Engineer: The target is a DUF6299 family protein from Streptomyces: MSAAPTGTVSTDGTVTVFGAYRCSPSSGPGPVFVASSVRVGEVRHGIGGTPATCDGVEHTWVNQDKLVLGAPVAPGPAEVEATLVHLDTGSGLPMPSIIATNRHEIELRPAKG

The starting nanobody, numbered sequentially, is: EVQLVESGGGLVQPGRSLTLSCAASGFTSSNNNGGWYRQAPGKQRELVAAIVGEAIYEIDSVRGRFTISRDNAKNSIYLQMNSLRPEDTALYYCARWIIDPRRGGNYFYWGQGTQVTVSS

Predicted complex (target, then binder):
């Protein structure tokens, strides 16, 4: 599970982060997601979520979300956290479980190029 | 402290619609990941729909009829239930989870449930 050292933020407040993941088929049915967040200052912002394919092969992920709370996030340093999450629906009460996580500092750059 | 308040349940005729709401308090971020579960009499509680960022999961029996959504400004998630059938009768629970490895994994919160009854 990895996230790139840079991401983007547009003037309308849309944040984009991306990376790669690999996961094996789980022991139960149910969806797997790549969830992500960025922390800017003291505030953590959830950045989208993408369905994941767990087949033992490396795949890329791209998560994007328009942030609606407060002022738009400005370009600059941030901390990304990316997490593979399984919602096991196979038995008992389905609950989310964490397969993998990666967290590090990134630079958010303006979306244009 | 996260608290969840569900509303919107009731008794309706088949083919009618209901909107369930789940309002949370105690959140300080816009991370509104969660889902709706239901428990019919004599059955186990089952996941109905989940929302993680932009990703949506729905069980096959409700796909096309139920829509999960969120309103981050109101700190809420919703379940729009259309074309209701008697087999949708159940106690519906909101669940919210915060996926935070630094805090010891998943924080998983339940509402008290809101009853949905579909009968003629």
């Amino acid at each position: 599970m990895s996230a790139a050292p840079t991401g983007t933020v547009s003037t309308d407040g849309t944040v984009t982060v991306f990376g790669a993941y690999r996961c094996s088929p789980s022991s139960g049915p149910g969806p797997v997601f790549v969830a992500s967040s960025v922390r800017v200052g003291e505030v953590r912002h959830g950045i989208g979520g993408t369905p994941a394919t767990c087949d033992g092969v490396e795949h890329t992920w791209v998560n994007q979300d328009k942030l609606v709370l407060g002022a738009p996030v400005a370009p600059g340093p941030a901390e990304v956290e990316a997490t593979l999450v399984h919602l096991d629906t196979g038995s008992g009460l389905p609950m989310p479980s964490i397969i993998a996580t990666n967290r590090h500092e990134i630079e958010l750059r303006p979306a244009k190029g | 402290e996260v608290q969840l308040v569900e509303s919107g349940g009731g008794l309706v005729q088949p083919g009618r619609s209901l909107t369930l709401s789940c309002a949370a308090s105690g959140f300080t971020s816009s991370n509104n990941n969660g889902g709706w579960y239901r428990q019919a009499p004599g059955k186990q509680r089952e996941l109905v729909a989940a929302i993680v960022g932009e990703a949506i999961y729905e069980i096959d029996s409700v796909r096309g009829r139920f829509t999960i959504s969120r309103d981050n400004a109101k700190n809420s998630i919703y379940l729009q239930m259309n074309s209701l059938r008697p087999e949708d009768t159940a106690l519906y629970y909101c669940a919210r989870w915060i996926i935070d490895p630094r805090r010891g994994g998943n924080y998983f919160y339940w509402g008290q449930g809101t009853q949905v009854t579909v009968s003629s």

Analyst: All structures and effects of substitutions here are inferred from a model's predictions, not measured.

Engineer: The first design is G53Q, in CDR2, where the binder's Gly53 only grazes target Gly48 and Gly49. What happens?

Analyst: Predicted affinity decreases, and the binder can no longer be placed reliably. There may be too little room for a side chain against that glycine loop. The starting sequence remains the running best.

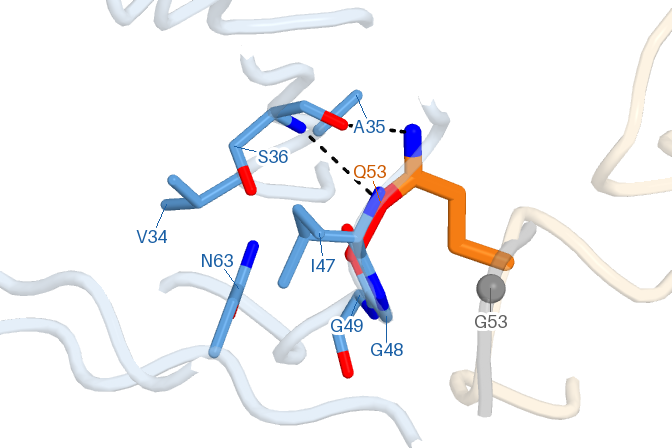
G53Q beside target Ala35, Gly48 and Gly49, with the old side chain gray, the new one orange and target residues blue. The close-ups each come from a single predicted structure, whose polar contacts are dashed; the description keeps to bonds found in a majority of the models.

Engineer: What about the smaller G53A, paired with N106E? In CDR3, Asn106 hydrogen-bonds to the backbone of target Pro96.

Analyst: This design is a poorer predicted binder, with an uncertain pose. Even a methyl group might crowd the target loop, or glutamate might fail to replace the hydrogen bond, but the effects cannot be separated.

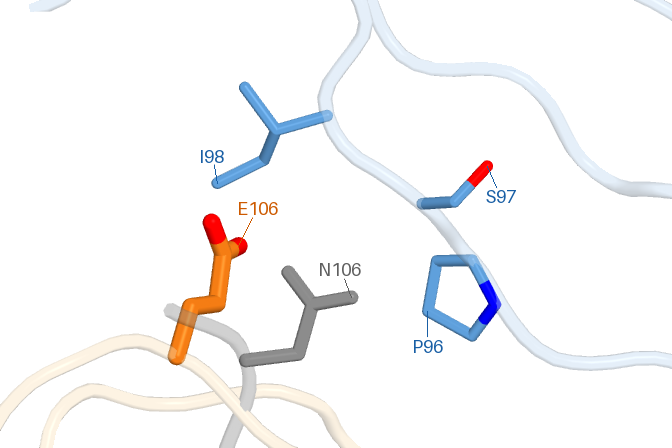
N106E near target Pro96, Ser97 and Ile98, overlaid on the earlier pose.

Engineer: Arg102 in CDR3 forms a salt bridge with target Glu79 and rests against Arg103, close to the target's Arg39 and Arg44. How does R102T fare?

Analyst: Predicted affinity is essentially unchanged, so arginine stays. Thr102 still meets target Arg103. Losing the salt bridge may be offset by relieving the repulsion between positive charges.

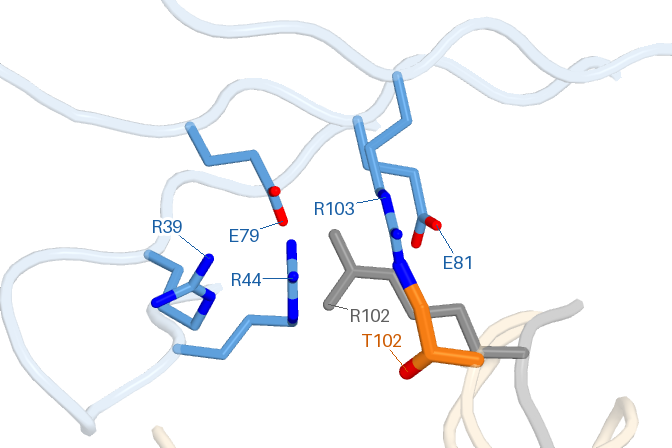
R102T among target Arg39, Arg44, Glu79 and Arg103.

Engineer: And A55N? Ala55 in CDR2 nestles against target Phe33, Thr50 and Pro51, with a main-chain hydrogen bond to Gly49.

Analyst: It is expected to be a weaker binder. No dependable pose emerges, but a larger, polar amide plausibly fits badly in a mostly nonpolar niche that suits a methyl group.

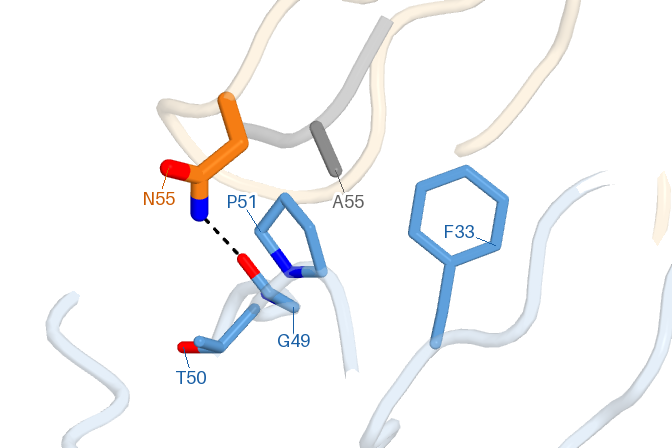
A55N with target Phe33, Gly49, Thr50 and Pro51.

Engineer: Nearby, the binder's Tyr57 lies against target Pro31. What does Y57R do?

Analyst: It gives a poorer predicted binder whose placement is unclear. Aromatic rings stack well on proline, and a flexible, charged arginine probably cannot supply the same flat surface.

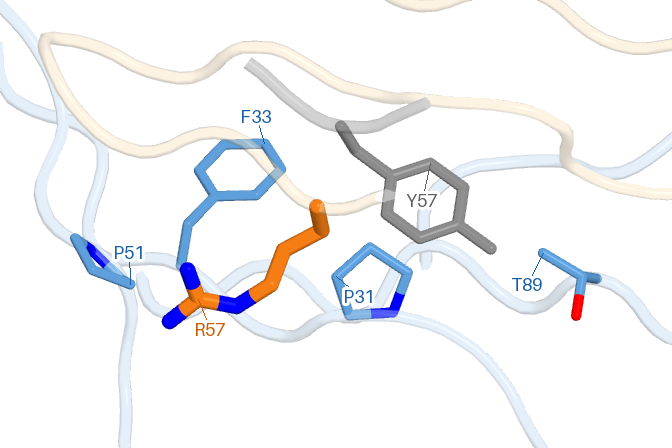
Y57R near target Pro31, Phe33 and Thr89.

Engineer: E54S changes a CDR2 glutamate that just brushes target Gly48 and Gly49. Does it matter?

Analyst: Predicted affinity stays about level, and the substitution is not kept. Serine makes only a glancing contact with target Gly49, suggesting that the glutamate's length and charge contribute little here.

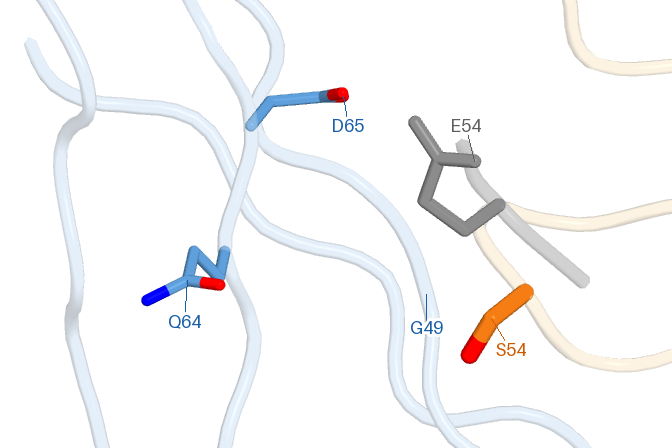
E54S beside target Gly49, Gln64 and Asp65.

Engineer: Next come S30D, Y57L and I99Y together. Ser30 in CDR1 skims target Arg44, His45, Gly46 and Leu69, Tyr57 meets target Pro31, and Ile99 in CDR3 contacts target Val85 and Ile98.

Analyst: Predicted affinity decreases, and the new contacts cannot be read with confidence. Losing the ring at binder position 57 or adding bulk at 99 could be responsible, though no substitution is isolated.

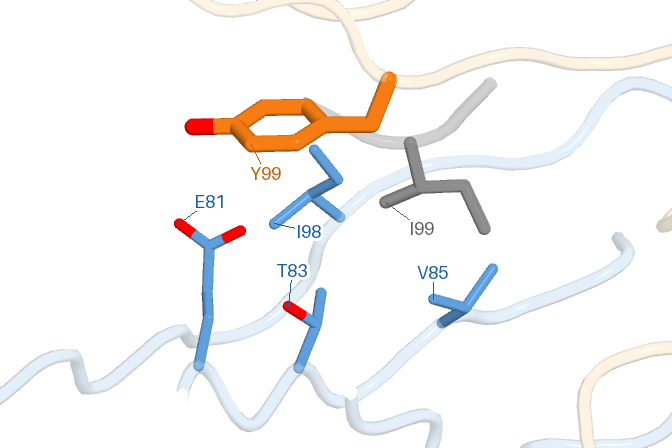
I99Y, laid onto the earlier pose, with target Thr83, Val85 and Ile98.

Engineer: What if N106Q lengthens the binder amide that bonds to the backbone of target Pro96?

Analyst: The design is a comparable predicted binder and is set aside. Gln106 gives up that bond and lightly touches target Ala35, while binder Asn31 gains contact with target Gly46, perhaps in compensation.

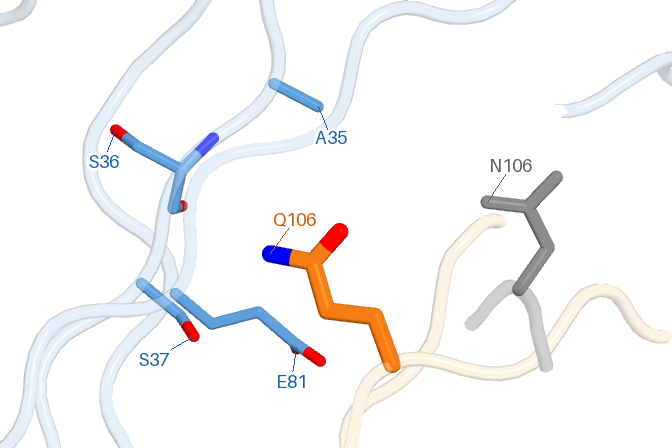
N106Q near target Ala35, Ser36 and Ser37, with the old binder laid onto the new pose.

Engineer: How about A55T, I99Y and N106I? They alter the alanine beside target Phe33, the isoleucine against target Val85 and Ile98, and the asparagine bonded to target Pro96.

Analyst: That combination is expected to be a weaker binder, so the starting sequence is still the running best. Crowding at binder position 55 or 99 is possible, but without a trustworthy pose or single substitutions the cause stays open.

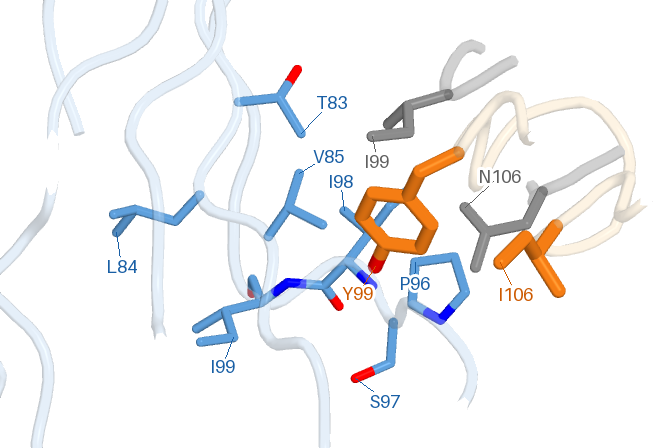
N106I and I99Y, overlaid on the earlier pose, near target Thr83, Val85, Pro96 and Ile98.

Engineer: Now I56T with P101V. Ile56 in CDR2 has no consistent target contact, while Pro101 in CDR3 sits against target Ile98 and Thr101.

Analyst: Predicted affinity increases greatly, making this the running best. Thr56 still has no steady partner, Val101 leans on target Glu81, and framework Asn72 gains a hydrogen bond to target Asp65. Replacing proline frees a backbone NH and may let CDR3 settle against the target strand. Threonine could also act indirectly through CDR2, so the credit belongs to the pair.

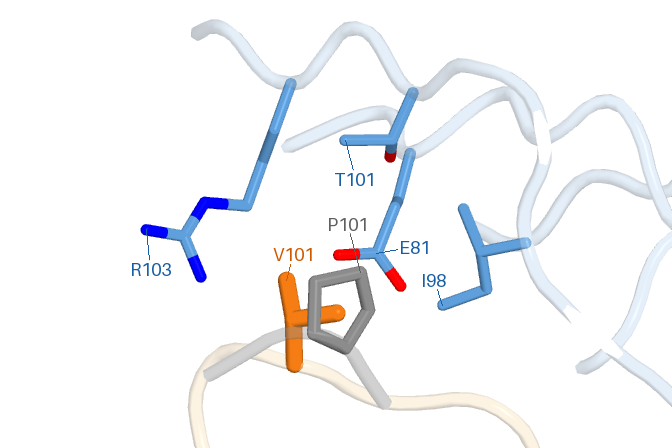
P101V with target Glu81, Ile98, Thr101 and Arg103.

Engineer: On that background, what does G53E do at the glycine that skirts target Gly48 and Gly49?

Analyst: The result is a far poorer predicted binder, with no reliable placement. Neutral glutamine is also unfavorable here, which points more to size or backbone geometry than to charge alone.

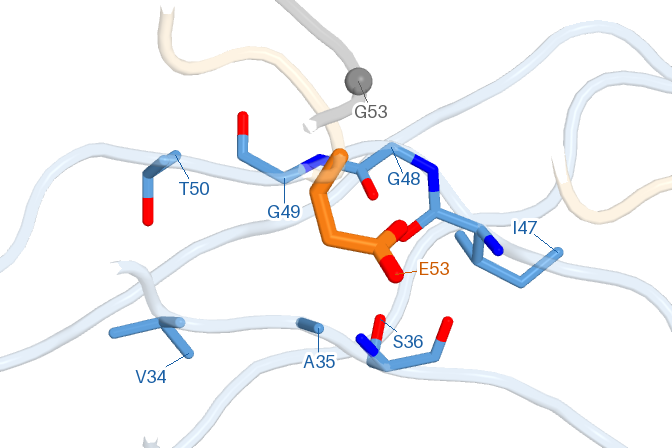
G53E, laid onto the earlier pose, beside target Ala35, Gly48 and Gly49.

Engineer: In CDR1, Ser29 scarcely reaches target Val43 and Arg44. What about S29Y?

Analyst: This one is expected to be a stronger binder and becomes the running best. Tyr29 lies against target Arg44, probably offering the long arginine side chain more surface than serine can.

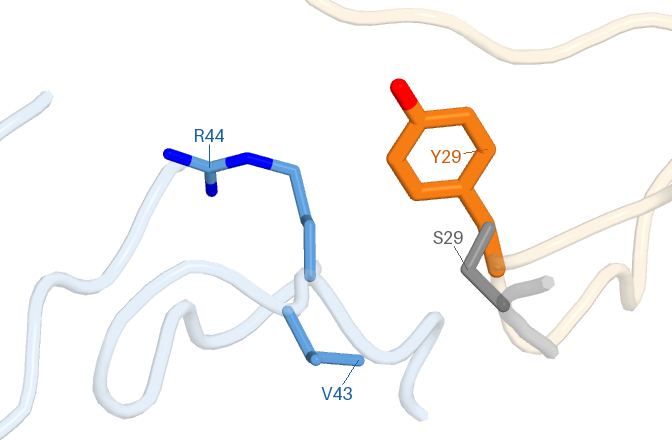
S29Y next to target Val43 and Arg44.

Engineer: Then Y29Q swaps that ring on target Arg44 for an amide. How does it compare?

Analyst: There is little change in predicted affinity, so tyrosine is retained. Gln29 contacts target His45 and hydrogen-bonds to the backbone of target Leu69, which may make up for the lost ring contact.

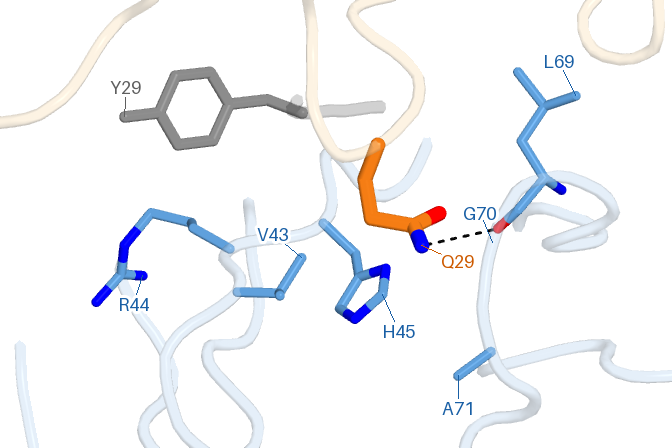
Y29Q among target Arg44, His45 and Leu69.

Engineer: Consider I99A with R102E. Binder Ile99 now touches target Thr83, Val85 and Ile98, and Arg102 pairs with target Glu79 while sitting near Arg39 and Arg103.

Analyst: Predicted affinity decreases, and neither is kept. Glu102 forms a salt bridge with target Arg39, but Ala99 only grazes target Glu81. Binder Glu54 also loses a backbone bond to target Gly49, and binder Asp100 is no longer near the like charge of Glu81. Lost hydrophobic packing may outweigh the improved charge pairing, though the two substitutions are confounded.

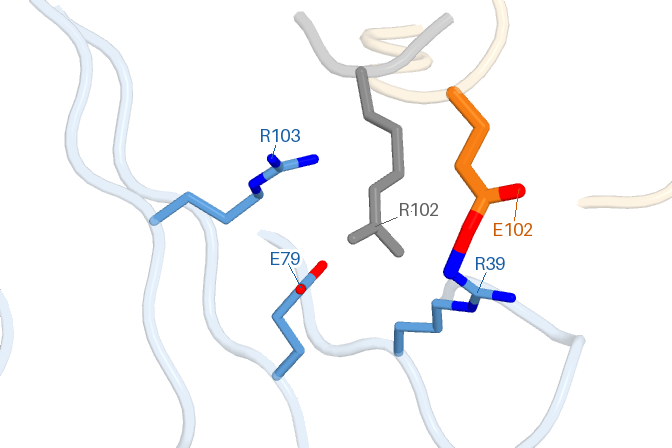
R102E with target Arg39, Glu79 and Arg103.

Engineer: What about Y29Q, E54D and N106I together? Tyr29 rests on target Arg44, Glu54 shares a backbone hydrogen bond with target Gly49, and Asn106 bonds to target Pro96.

Analyst: They make a better predicted binder, and all three enter the running best. Gln29 and Asp54 preserve those contacts. Ile106 trades the hydrogen bond for packing along target Pro96, Ser97 and Ile98, while binder Ile99 loses touch with target Val85. Covering that largely nonpolar stretch is a plausible benefit, but no design tests N106I alone.

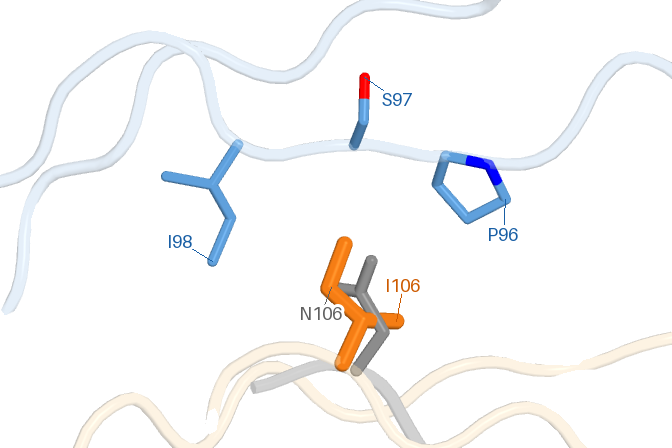
N106I alongside target Pro96, Ser97 and Ile98.

Engineer: Next are G53P, I99R and V101L. Gly53 borders target Gly48 and Gly49, Ile99 contacts target Thr83 and Ile98, and Val101 meets target Glu81 and Thr101.

Analyst: The design is expected to be a much weaker binder, and its pose is unresolved. Proline could distort CDR2, arginine could bury a charge, and leucine could crowd the target strand. Their shares are unknown, and none is carried forward.

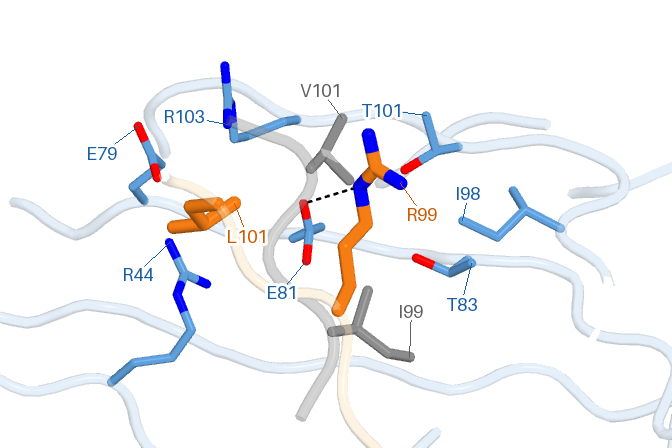
I99R and V101L near target Glu81, Thr83, Ile98 and Thr101.

Engineer: Phe108 in CDR3 presses against target Met95 and Pro96. What follows from F108L?

Analyst: Predicted affinity holds roughly steady, leaving the running best as it is. Leucine keeps both contacts, although binder Asn32 loses its contact with target Gly46. An aliphatic side chain seems sufficient for this packing.

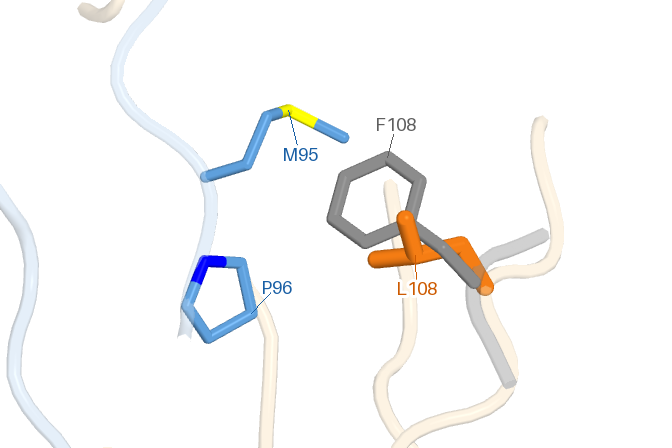
F108L against target Met95 and Pro96.

Engineer: And F108Y, which adds a hydroxyl to the ring on target Met95 and Pro96?

Analyst: Predicted affinity increases, and the substitution is kept. Tyr108 retains the packing and adds a hydrogen bond to the backbone of target Pro96. Neither phenylalanine nor leucine has a side chain able to do that, which may explain the gain. Elsewhere, binder Tyr37 reaches target Met95, Leu47 meets target Leu87, and Asp100 forms a salt bridge with target Arg44.

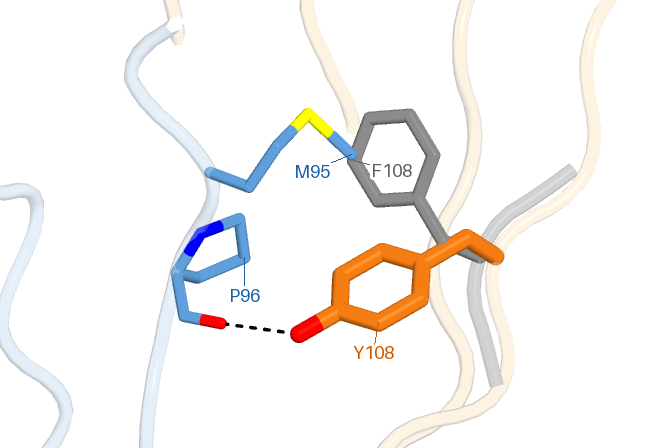
F108Y against target Met95 and Pro96.

Engineer: Which design comes out best overall?

Analyst: The one carrying S29Q, E54D, I56T, P101V, N106I and F108Y, a far better predicted binder than the start, with a confidently modelled interface: EVQLVESGGGLVQPGRSLTLSCAASGFTQSNNNGGWYRQAPGKQRELVAAIVGDATYEIDSVRGRFTISRDNAKNSIYLQMNSLRPEDTALYYCARWIIDVRRGGIYYYWGQGTQVTVSS

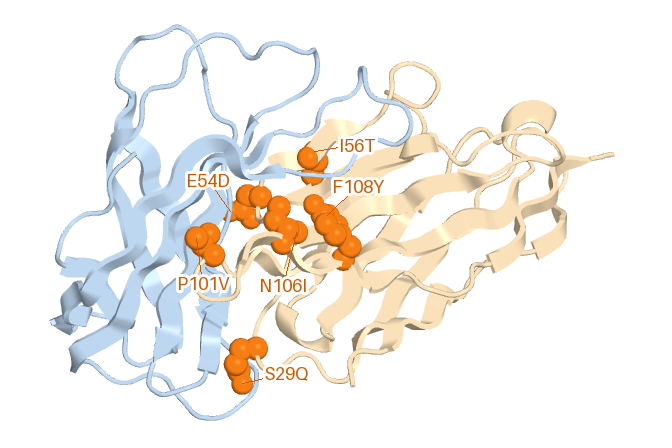
The whole final complex, with the target pale blue, the binder pale orange and side chains that differ from the start as orange spheres.

Engineer: So what does this target want from a binder?

Analyst: The predictions favor hydrophobic cover for the target loop from Leu93 to Pro96. The binder supplies it through framework Tyr37, Arg45, Leu47 and Trp110, and CDR3 Trp97, Ile106 and Tyr108. Tyrosine is preferred at 108, where it both packs and hydrogen-bonds.

In CDR2, they favor a close fit: glycine at 53, a small alanine at 55 beside target Phe33, backbone bonds from 54 and 55 to target Gly49, and an aromatic ring at 57 on target Pro31. In CDR3, they favor keeping Ile99, and Val101 in company with CDR2's Thr56, with the valine's backbone bonding to target Glu81. Polar contacts complete the site, with binder Asn32, Arg70 and Asn72 engaging target Asp65, and Asp100 pairing with target Arg44.

Binder position 29 accepts tyrosine or glutamine, and the side chains at 54 and 102 appear tolerant. The predictions argue against adding a side chain at 53, enlarging 55 or putting arginine at 57. Replacing Ile99 also looks risky, though that evidence comes only from combined substitutions.